# Design review: a nanobody against a Leuconostoc bacteriocin immunity protein

Target, the bacteriocin immunity protein from Leuconostoc: MNSKKRQGKEQLLLNEAYDLILNPKTLEKERIALLSFKNAIESGKNFESALMHLVKTVKELAVSQLDHRSKLSPAVNKFYIAIATTG

Starting nanobody, numbered sequentially along its chain: QVQLQESGGGLVQPGGSLRLSCAASGTLVRINSLGWYRQAPGKERELVASITPSGKTAYAESVEGRFTISRDNVKNTLYLQMNSLKPEDTAMYYCRDIINDSWGQGTQVTVSS

Predicted starting complex, target first:
Amino acid sequence: MNSKKRQGKEQLLLNEAYDLILNPKTLEKERIALLSFKNAIESGKNFESALMHLVKTVKELAVSQLDHRSKLSPAVNKFYIAIATTG
Amino acid sequence: QVQLQESGGGLVQPGGSLRLSCAASGTLVRINSLGWYRQAPGKERELVASITPSGKTAYAESVEGRFTISRDNVKNTLYLQMNSLKPEDTAMYYCRDIINDSWGQGTQVTVSS
């Protein structure tokens, strides 16, 4: 396994996070979590550690909904499923 | 460091139009992740329109088709053209650099007959 392939996958995830951050349909608490993830990576923190923190935070958002009509935004939910199944 | 100042708010009748401006000063390179938020009385702030560095625009469902975000990189100014205004668009409107977490002071838009 070469580092270019791993770096390419990490950059793809960062680009997806960036798109979600700028998407008005992203819930504000989701945007905050995604911003924290992006800032951690840009400050040099370990990618897998930051990703696992993001997965935990988004899972907690999904679980903390007291109103059954409140759930993750569709695009963030799709992103969450993808990153949670790779970890 | 970026400073943001909104203008162009006011009182308008339903169906009317307003154009908001956000003048950015400071680091020019960092204005490329801009968006417009609004906060109605008793509600949380919400992102209603955004524009990426590549010029891609996106809108909340509640304003899509009625609002247009744009920018002028020469004047370092972000715009929001608001058409077909409804009473529910009444809010304080804020310009934000979303990536760098910089906020303007806001400009009031009131839509009332």
């Amino acid at each position: 396994m070469n580092s270019k392939k791993r770096q390419g996958k990490e950059q793809l995830l960062l680009n997806e996070a960036y798109d979600l951050i700028l998407n008005p349909k992203t819930l504000e608490k989701e945007r905050i979590a995604l911003l924290s993830f992006k800032n951690a990576i840009e400050s040099g923190k370990n990618f897998e550690s930051a990703l696992m923190h993001l997965v935990k935070t988004v899972k907690e958002l999904a679980v903390s909904q007291l109103d059954h009509r409140s759930k993750l935004s569709p695009a963030v939910n799709k992103f969450y499923i993808a990153i949670a199944t790779t970890g | 460091q970026v400073q943001l100042q909104e203008s162009g708010g006011g009182l308008v009748q339903p169906g009317g139009s307003l154009r908001l401006s956000c003048a950015a000063s400071g680091t020019l390179v960092r204005i490329n992740s801009l968006g417009w938020y609004r906060q109605a009385p008793g509600k949380e702030r919400e992102l209603v329109a955004s524009i990426t560095p590549s010029g891609k625009t996106a809108y909340a469902e509640s304003v899509e088709g009625r609002f247009t975000i744009s920018r002028d990189n020469v004047k370092n100014t972000l715009y929001l053209q608001m058409n077909s205004l409804k009473p529910e668009d009444t809010a304080m409107y804020y310009c934000r650099d979303i990536i760098n977490d910089s906020w303007g002071q806001g400009t009031q838009v009131t839509v009332s007959s």

All structures and outcomes here are model predictions, untested by experiment.

## CDR2 and CDR3 around target Leu22

Step 1. Following Ser50Tyr/Ile99Asp, predicted binding was far weaker than for the starting design, which remained the parent. Binder Ser50 had hydrogen-bonded to the backbone of target Leu22, and binder Ile99 had rested against target Tyr18, Leu22 and Lys38. The variant could not be placed reliably on the target. A ring may have crowded the serine's site, or a carboxylate may have suited the largely nonpolar patch poorly.

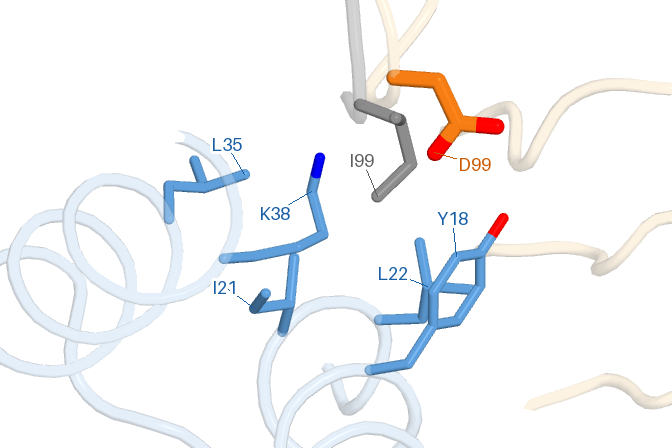
Binder Ile99Asp laid onto the parent's pose, with the old side chain gray, the new one orange, and target residues including Tyr18, Leu22 and Lys38 blue. The close-ups each come from a single predicted structure, whose polar contacts are dashed; some don't hold up in repeat predictions, and the text doesn't count them.

Step 2. In models of the complex, the Ser33Gly/Ser50Asn variant bound far less favorably than the parent. Both binder serines had met target Leu22, Ser33 through packing and Ser50 through its hydrogen bond. No dependable binding mode emerged. Glycine removes a side chain and loosens the backbone, while asparagine lengthens the polar group's reach, and either could have disturbed the fit.

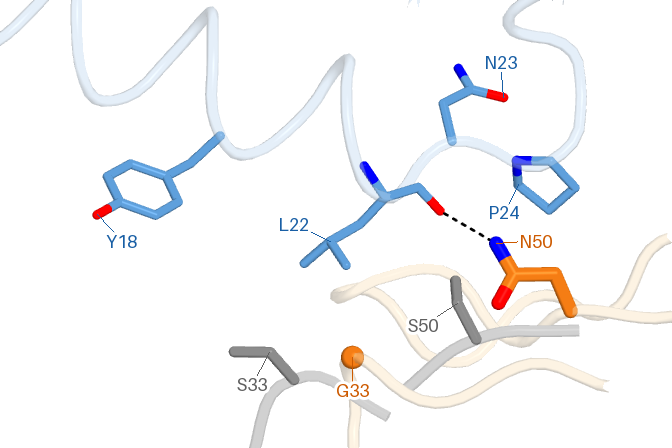
Binder Ser33Gly/Ser50Asn beside target Tyr18, Leu22, Asn23 and Pro24.

Step 3. I'd call Arg96Lys/Ile98Leu a loss for predicted binding. Binder Leu98 lay against target Leu22 as isoleucine had, but Lys96 made no lasting contact where Arg96 had formed a salt bridge with target Glu28. The missing bridge seemed the likelier cause, suggesting that arginine's reach and forked tip mattered as well as its charge.

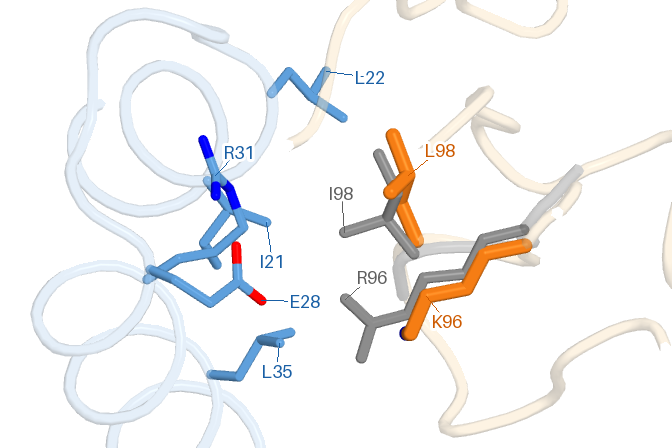
Binder Arg96Lys/Ile98Leu with target Ile21, Leu22, Glu28, Arg31 and Leu35.

Step 4. Bearing Ala58Leu/Ile98Glu, the binder was predicted to bind much less strongly. Binder Ala58 had sat against target Pro24, and binder Ile98 against target Leu22. The variant's placement was too uncertain to reveal new contacts. Extra bulk beside the proline and a charge beside the leucine were both plausible penalties.

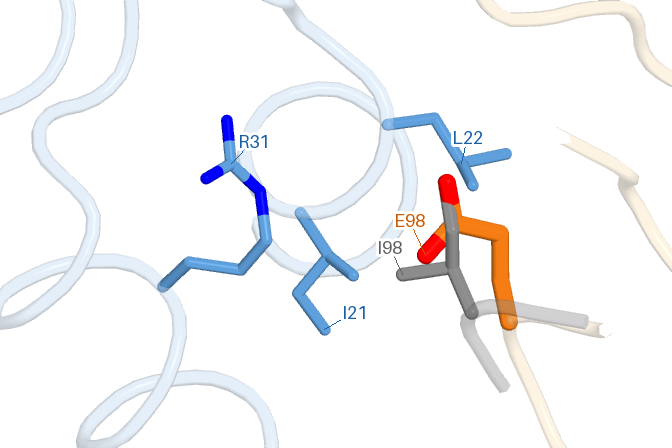
Binder Ile98Glu laid onto the parent's pose, near target Ile21, Leu22 and Arg31.

Step 5. Following Ile98Leu/Ile99Ala, the modelled complex showed severely impaired binding. The binder's two isoleucines had shared target Leu22, with Ile99 also reaching target Tyr18 and Lys38, and the variant had no well-defined pose. Since Leu98 had kept its contact in step 3, suspicion fell more on the nonpolar surface removed at position 99, though neither substitution was tested alone.

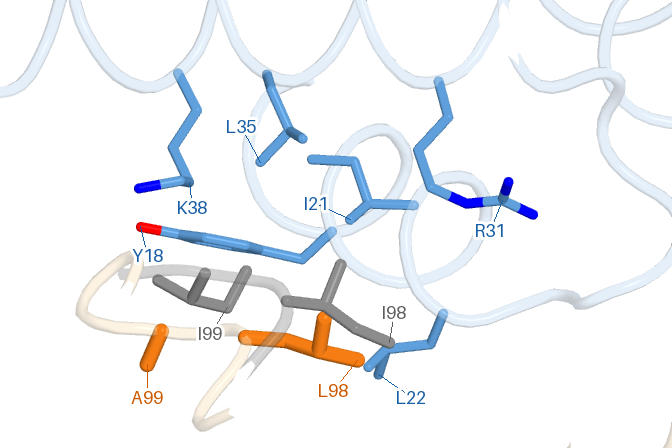
Binder Ile98Leu/Ile99Ala among target residues including Tyr18, Leu22 and Lys38.

## CDR2 beside target Pro24 and Lys25

Step 6. In the computed complex, Pro53Ile/Ala58Gly bound more favorably than the parent and replaced it. Binder position 53 had no stable target contact before or after. Gly58 only grazed target Pro24, where alanine had packed, but binder Ser50 now met that proline and binder Tyr59 gained a backbone hydrogen bond to target Lys25. Removing the methyl group may have let this stretch of CDR2 settle closer, although the two substitutions were not separated here.

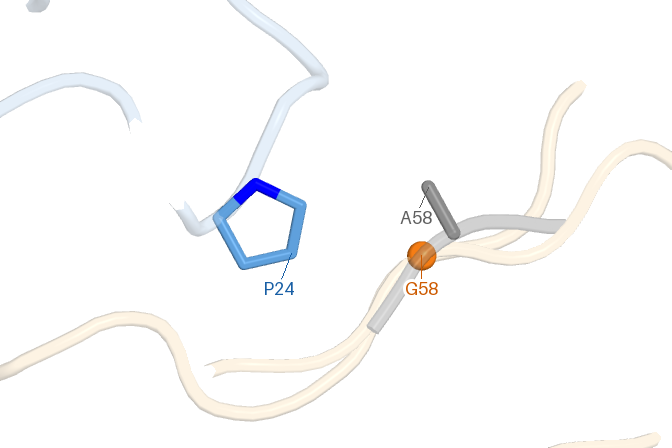
Binder Ala58Gly next to target Pro24.

Step 7. I'd rate Ser33Thr/Tyr59Arg a setback for predicted binding. Binder Thr33 only brushed target Leu22, against which serine had packed. Arg59 skimmed target Pro24 and Lys25 without Tyr59's backbone hydrogen bond, and a new contact between binder Ile53 and target Tyr18 did not compensate. Side-chain changes apparently could unsettle even a backbone bond, perhaps by shifting how the strand lay.

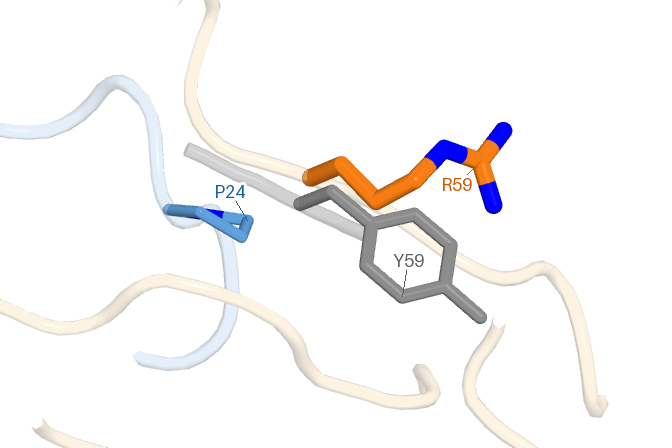
Binder Tyr59Arg next to target Pro24.

Step 8. With Ser50Asp/Tyr59Val, the binder was expected to hold the target far more weakly. In the parent, Ser50 had bonded to the backbone of target Leu22 and touched target Pro24, while Tyr59 had bonded to target Lys25. The variant gave no trustworthy arrangement. Charged aspartate cannot donate a hydrogen bond as serine can and is costly to bury, which may explain part of the loss.

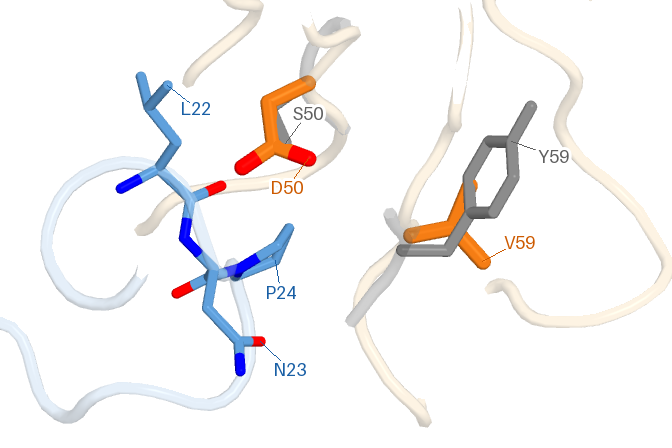
Binder Ser50Asp/Tyr59Val laid onto the parent's pose, with target Leu22, Asn23 and Pro24.

Step 9. Following Gly58Ser/Ile98Thr, predicted binding fell steeply. Binder Gly58 had lightly touched target Pro24 and binder Ile98 had leaned on target Leu22, but where their replacements sat was unresolved. As in step 4, position 58 grew while position 98 became more polar, so the two possible costs could not be told apart.

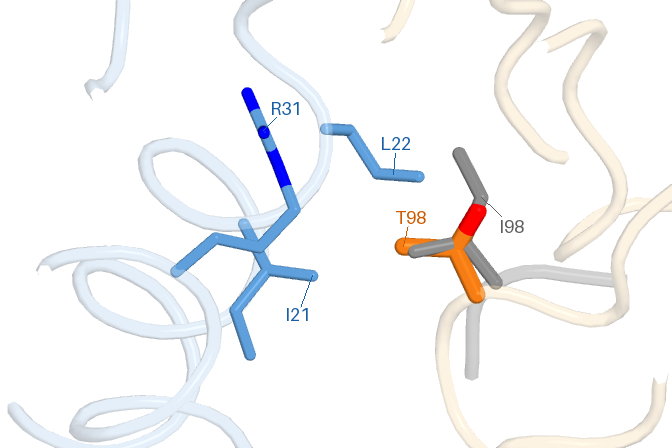
Binder Ile98Thr near target Ile21, Leu22 and Arg31.

## The target surface from Asp19 to Glu28

Step 10. In models of the complex, Asn32Leu/Thr52Tyr bound more favorably and became the parent. Binder position 32 made no persistent target contact in either form. Thr52 had touched only target Leu22, whereas Tyr52 spanned target Asp19 and Leu22, although binder Ser50 lost its contact with target Pro24. The ring's broader coverage was a reasonable explanation, but an indirect contribution from Leu32 remained possible.

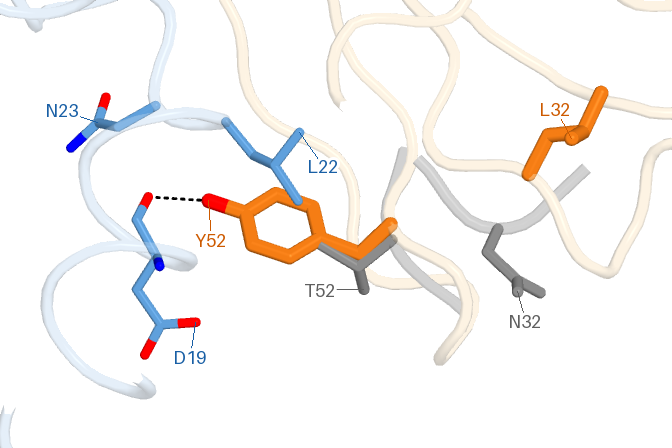
Binder Asn32Leu/Thr52Tyr with target Asp19, Leu22 and Asn23.

Step 11. I'd call Tyr59Val/Arg96Ile a heavy loss for predicted binding. Binder Val59 kept the backbone hydrogen bond to target Lys25, but Ile96 offered nothing in place of Arg96's salt bridge with target Glu28. Binder Arg45 took up a bridge to that glutamate and binder Ile99 gained a backbone bond to target Lys38, while binder Glu61 lost contact with target Lys25. Together with step 3, this suggested that the bridge from position 96 was hard to replace.

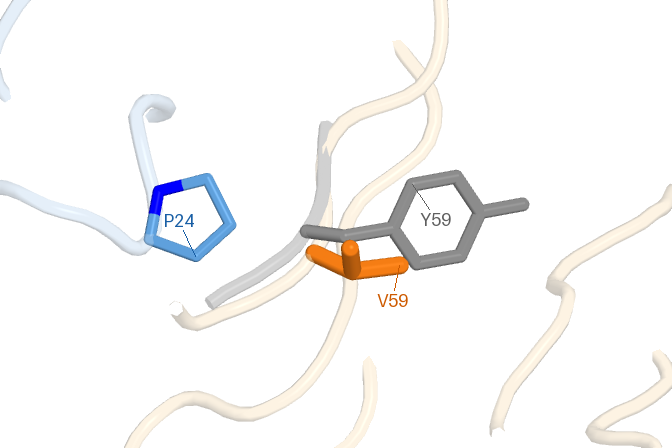
Binder Tyr59Val next to target Pro24.

Step 12. Bearing Tyr52Arg/Gly58Ser, the binder was predicted to bind less strongly. Arg52 kept the contact with target Leu22 and formed both a salt bridge with target Asp19 and a hydrogen bond to its backbone. Ser58 pressed on target Pro24 more than glycine had, and binder Tyr59 lost its bond to target Lys25. This echoed step 6 in reverse, hinting that a side chain at 58 held the strand away, though losing the ring could also have cost something.

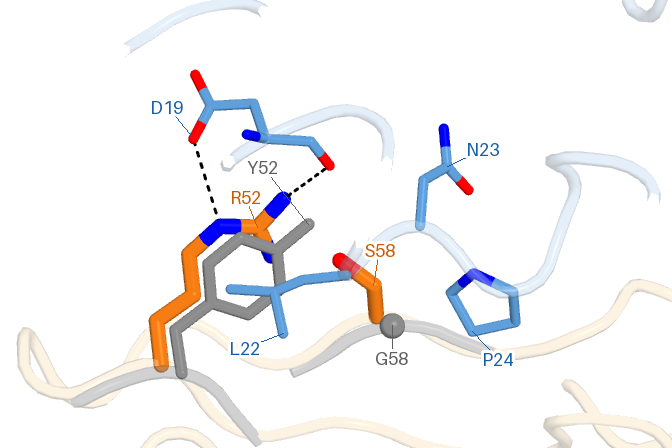
Binder Tyr52Arg/Gly58Ser with target Asp19, Leu22, Asn23 and Pro24.

Step 13. Following Gly58Phe/Tyr59Met, computed binding was greatly impaired. The parent's light touch on target Pro24 and backbone bond to target Lys25 gave way to an uncertain placement. A phenyl ring probably had too little room at binder position 58, consistent with the other enlargements there, but the methionine's share was unknown.

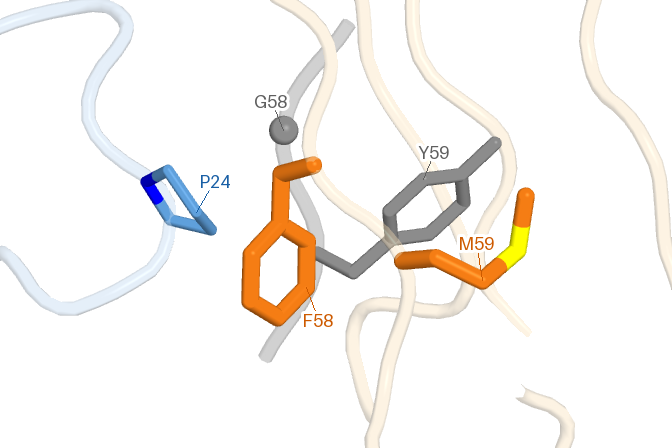
Binder Gly58Phe/Tyr59Met beside target Pro24.

Step 14. In the modelled complex, Ser50Asn/Tyr52Phe bound less favorably than the parent. Binder Asn50 kept the hydrogen bond to the backbone of target Leu22 and added packing against target Leu22 and Pro24. Phe52 stayed on the leucine but exchanged target Asp19 for Asn23, and binder Glu61 parted from target Lys25. Either the missing tyrosine hydroxyl or the larger residue at 50 may have shifted the fit.

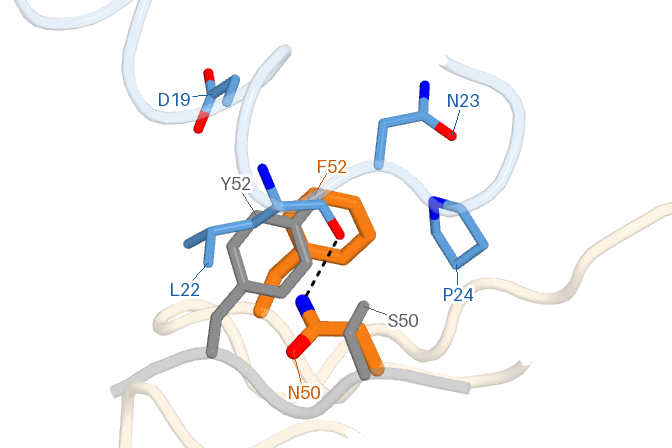
Binder Ser50Asn/Tyr52Phe with target Asp19, Leu22, Asn23 and Pro24.

Step 15. I'd judge Ser33Gln/Tyr59Asp a major setback for predicted binding. Binder Gln33 kept only a trace of serine's contact with target Leu22. Asp59 lost the backbone hydrogen bond and scarcely reached target Pro24 and Lys25, and the salt bridge from binder Glu64 to that lysine disappeared. The pattern resembled step 7, and placing an acid near the lysine produced no new ion pair.

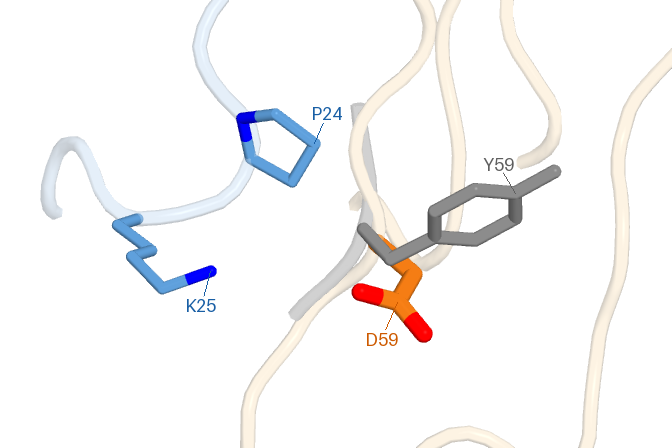
Binder Tyr59Asp beside target Pro24 and Lys25.

Step 16. Carrying Tyr52Lys/Gly58Ser, the binder was expected to bind much less strongly. Binder Tyr52 had covered target Asp19 and Leu22, with Gly58 just meeting target Pro24, but the variant had no reliable pose. It differed from the step 12 variant only in having lysine for arginine, so lysine was the poorer choice alongside Ser58. Arginine's flat tip may have been a better stand-in for the ring.

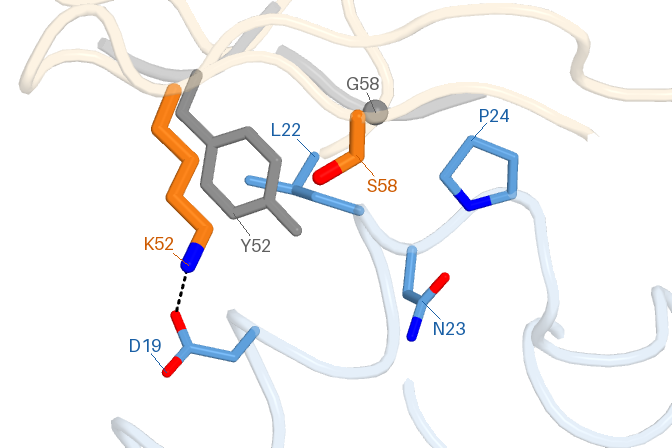
Binder Tyr52Lys/Gly58Ser with target Asp19, Leu22, Asn23 and Pro24.

## The loop periphery and the CDR3 contact

Step 17. Following the binder substitutions Leu28Pro/Ile53Pro, the complex showed improved predicted binding, and the variant became the parent. Neither position held a steady target contact before or after. Elsewhere, binder Tyr52 gained a hydrogen bond to target Asp19, binder Ser50 regained target Pro24, and binder Ile99 left target Leu22. Direct contacts did not explain the gain, though the prolines may have stiffened the loops helpfully. The return of the original Pro53 also showed that Ile53 was dispensable.

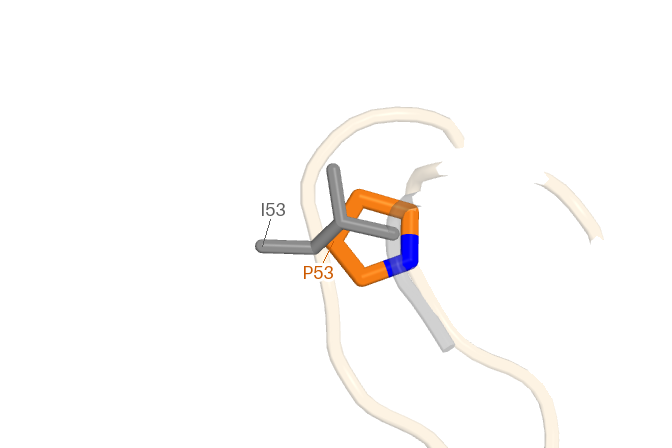
Binder Ile53Pro, with no target residue near enough to be drawn.

Step 18. In models of the complex, Tyr59Val/Ile98Phe bound far less favorably than the parent. Where binder Ile98 had touched target Leu22, Phe98 also reached target Ile21, Arg31 and Leu35, and both it and binder Ile99 made backbone bonds to target Lys38. However, Val59 lost the bond to target Lys25, binder Glu64 lost its bridge to that lysine, and binder Tyr52 lost its bond to target Asp19. Binder Ser50's packing moved from target Pro24 to Leu22. Since Val59 had kept its bond in step 11, the bulky ring may have tilted the binder.

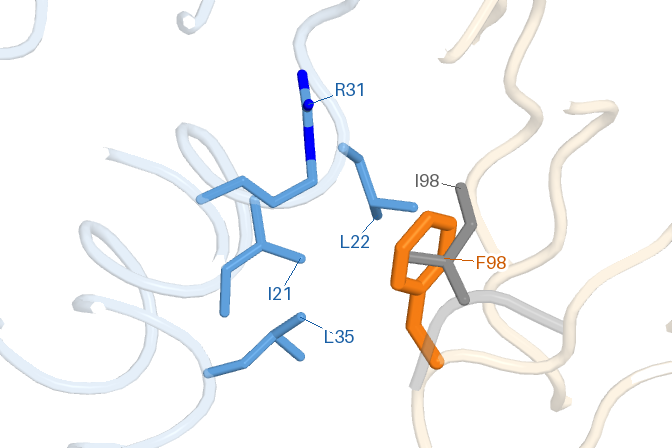
Binder Ile98Phe among target Ile21, Leu22, Arg31 and Leu35.

## The interface as a whole

The best design came from step 17 and differed from the start by Leu28Pro/Asn32Leu/Thr52Tyr/Ala58Gly. It was predicted to bind far better than the starting nanobody, with a confidently modelled interface.

Final sequence: QVQLQESGGGLVQPGGSLRLSCAASGTPVRILSLGWYRQAPGKERELVASIYPSGKTGYAESVEGRFTISRDNVKNTLYLQMNSLKPEDTAMYYCRDIINDSWGQGTQVTVSS

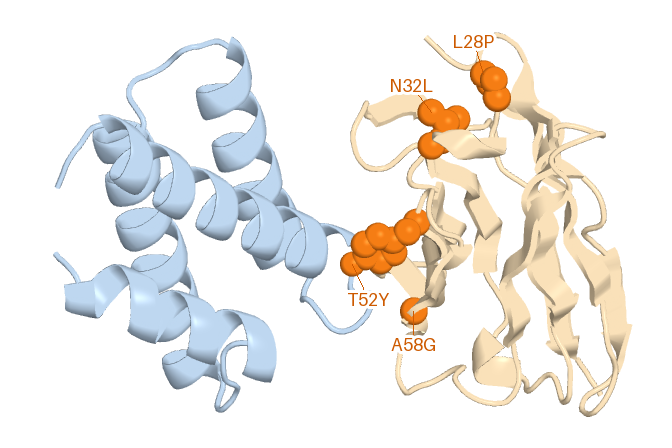
The whole final complex, with the target pale blue, the binder pale orange, and side chains that differ from the start as orange spheres.

The predictions favored a binder that surrounded target Leu22 with small serines at 33 and 50, a tyrosine at 52 and an isoleucine at 98. Ser50 hydrogen-bonded to that leucine's backbone, Tyr52 added a bond to target Asp19, and the nonpolar Ile99 covered target Tyr18 and Lys38. At target Glu28, they favored an arginine at binder position 96, accompanied by a hydrogen bond from binder Tyr37.

Along target Pro24 and Lys25, the preferred binder had glycine at 58, a backbone hydrogen bond from Tyr59, packing from Leu47 and Glu61, and a salt bridge from Glu64. Those framework residues, like Tyr37, were never varied. Binder Pro28, Leu32 and Pro53 belonged to the favored design without steadily touching the target.

Because substitutions came in pairs, the warnings for single positions are inferences. The predictions disfavored variants with larger residues at binder positions 33, 50 or 58, a positive charge at 52, polar or aromatic residues at 98, a small or acidic residue at 99, or any tested replacement of Tyr59 or Arg96. They favored extending contact while preserving the bonds to target Leu22, Lys25 and Glu28, and did not reward new contacts gained at the expense of those bonds.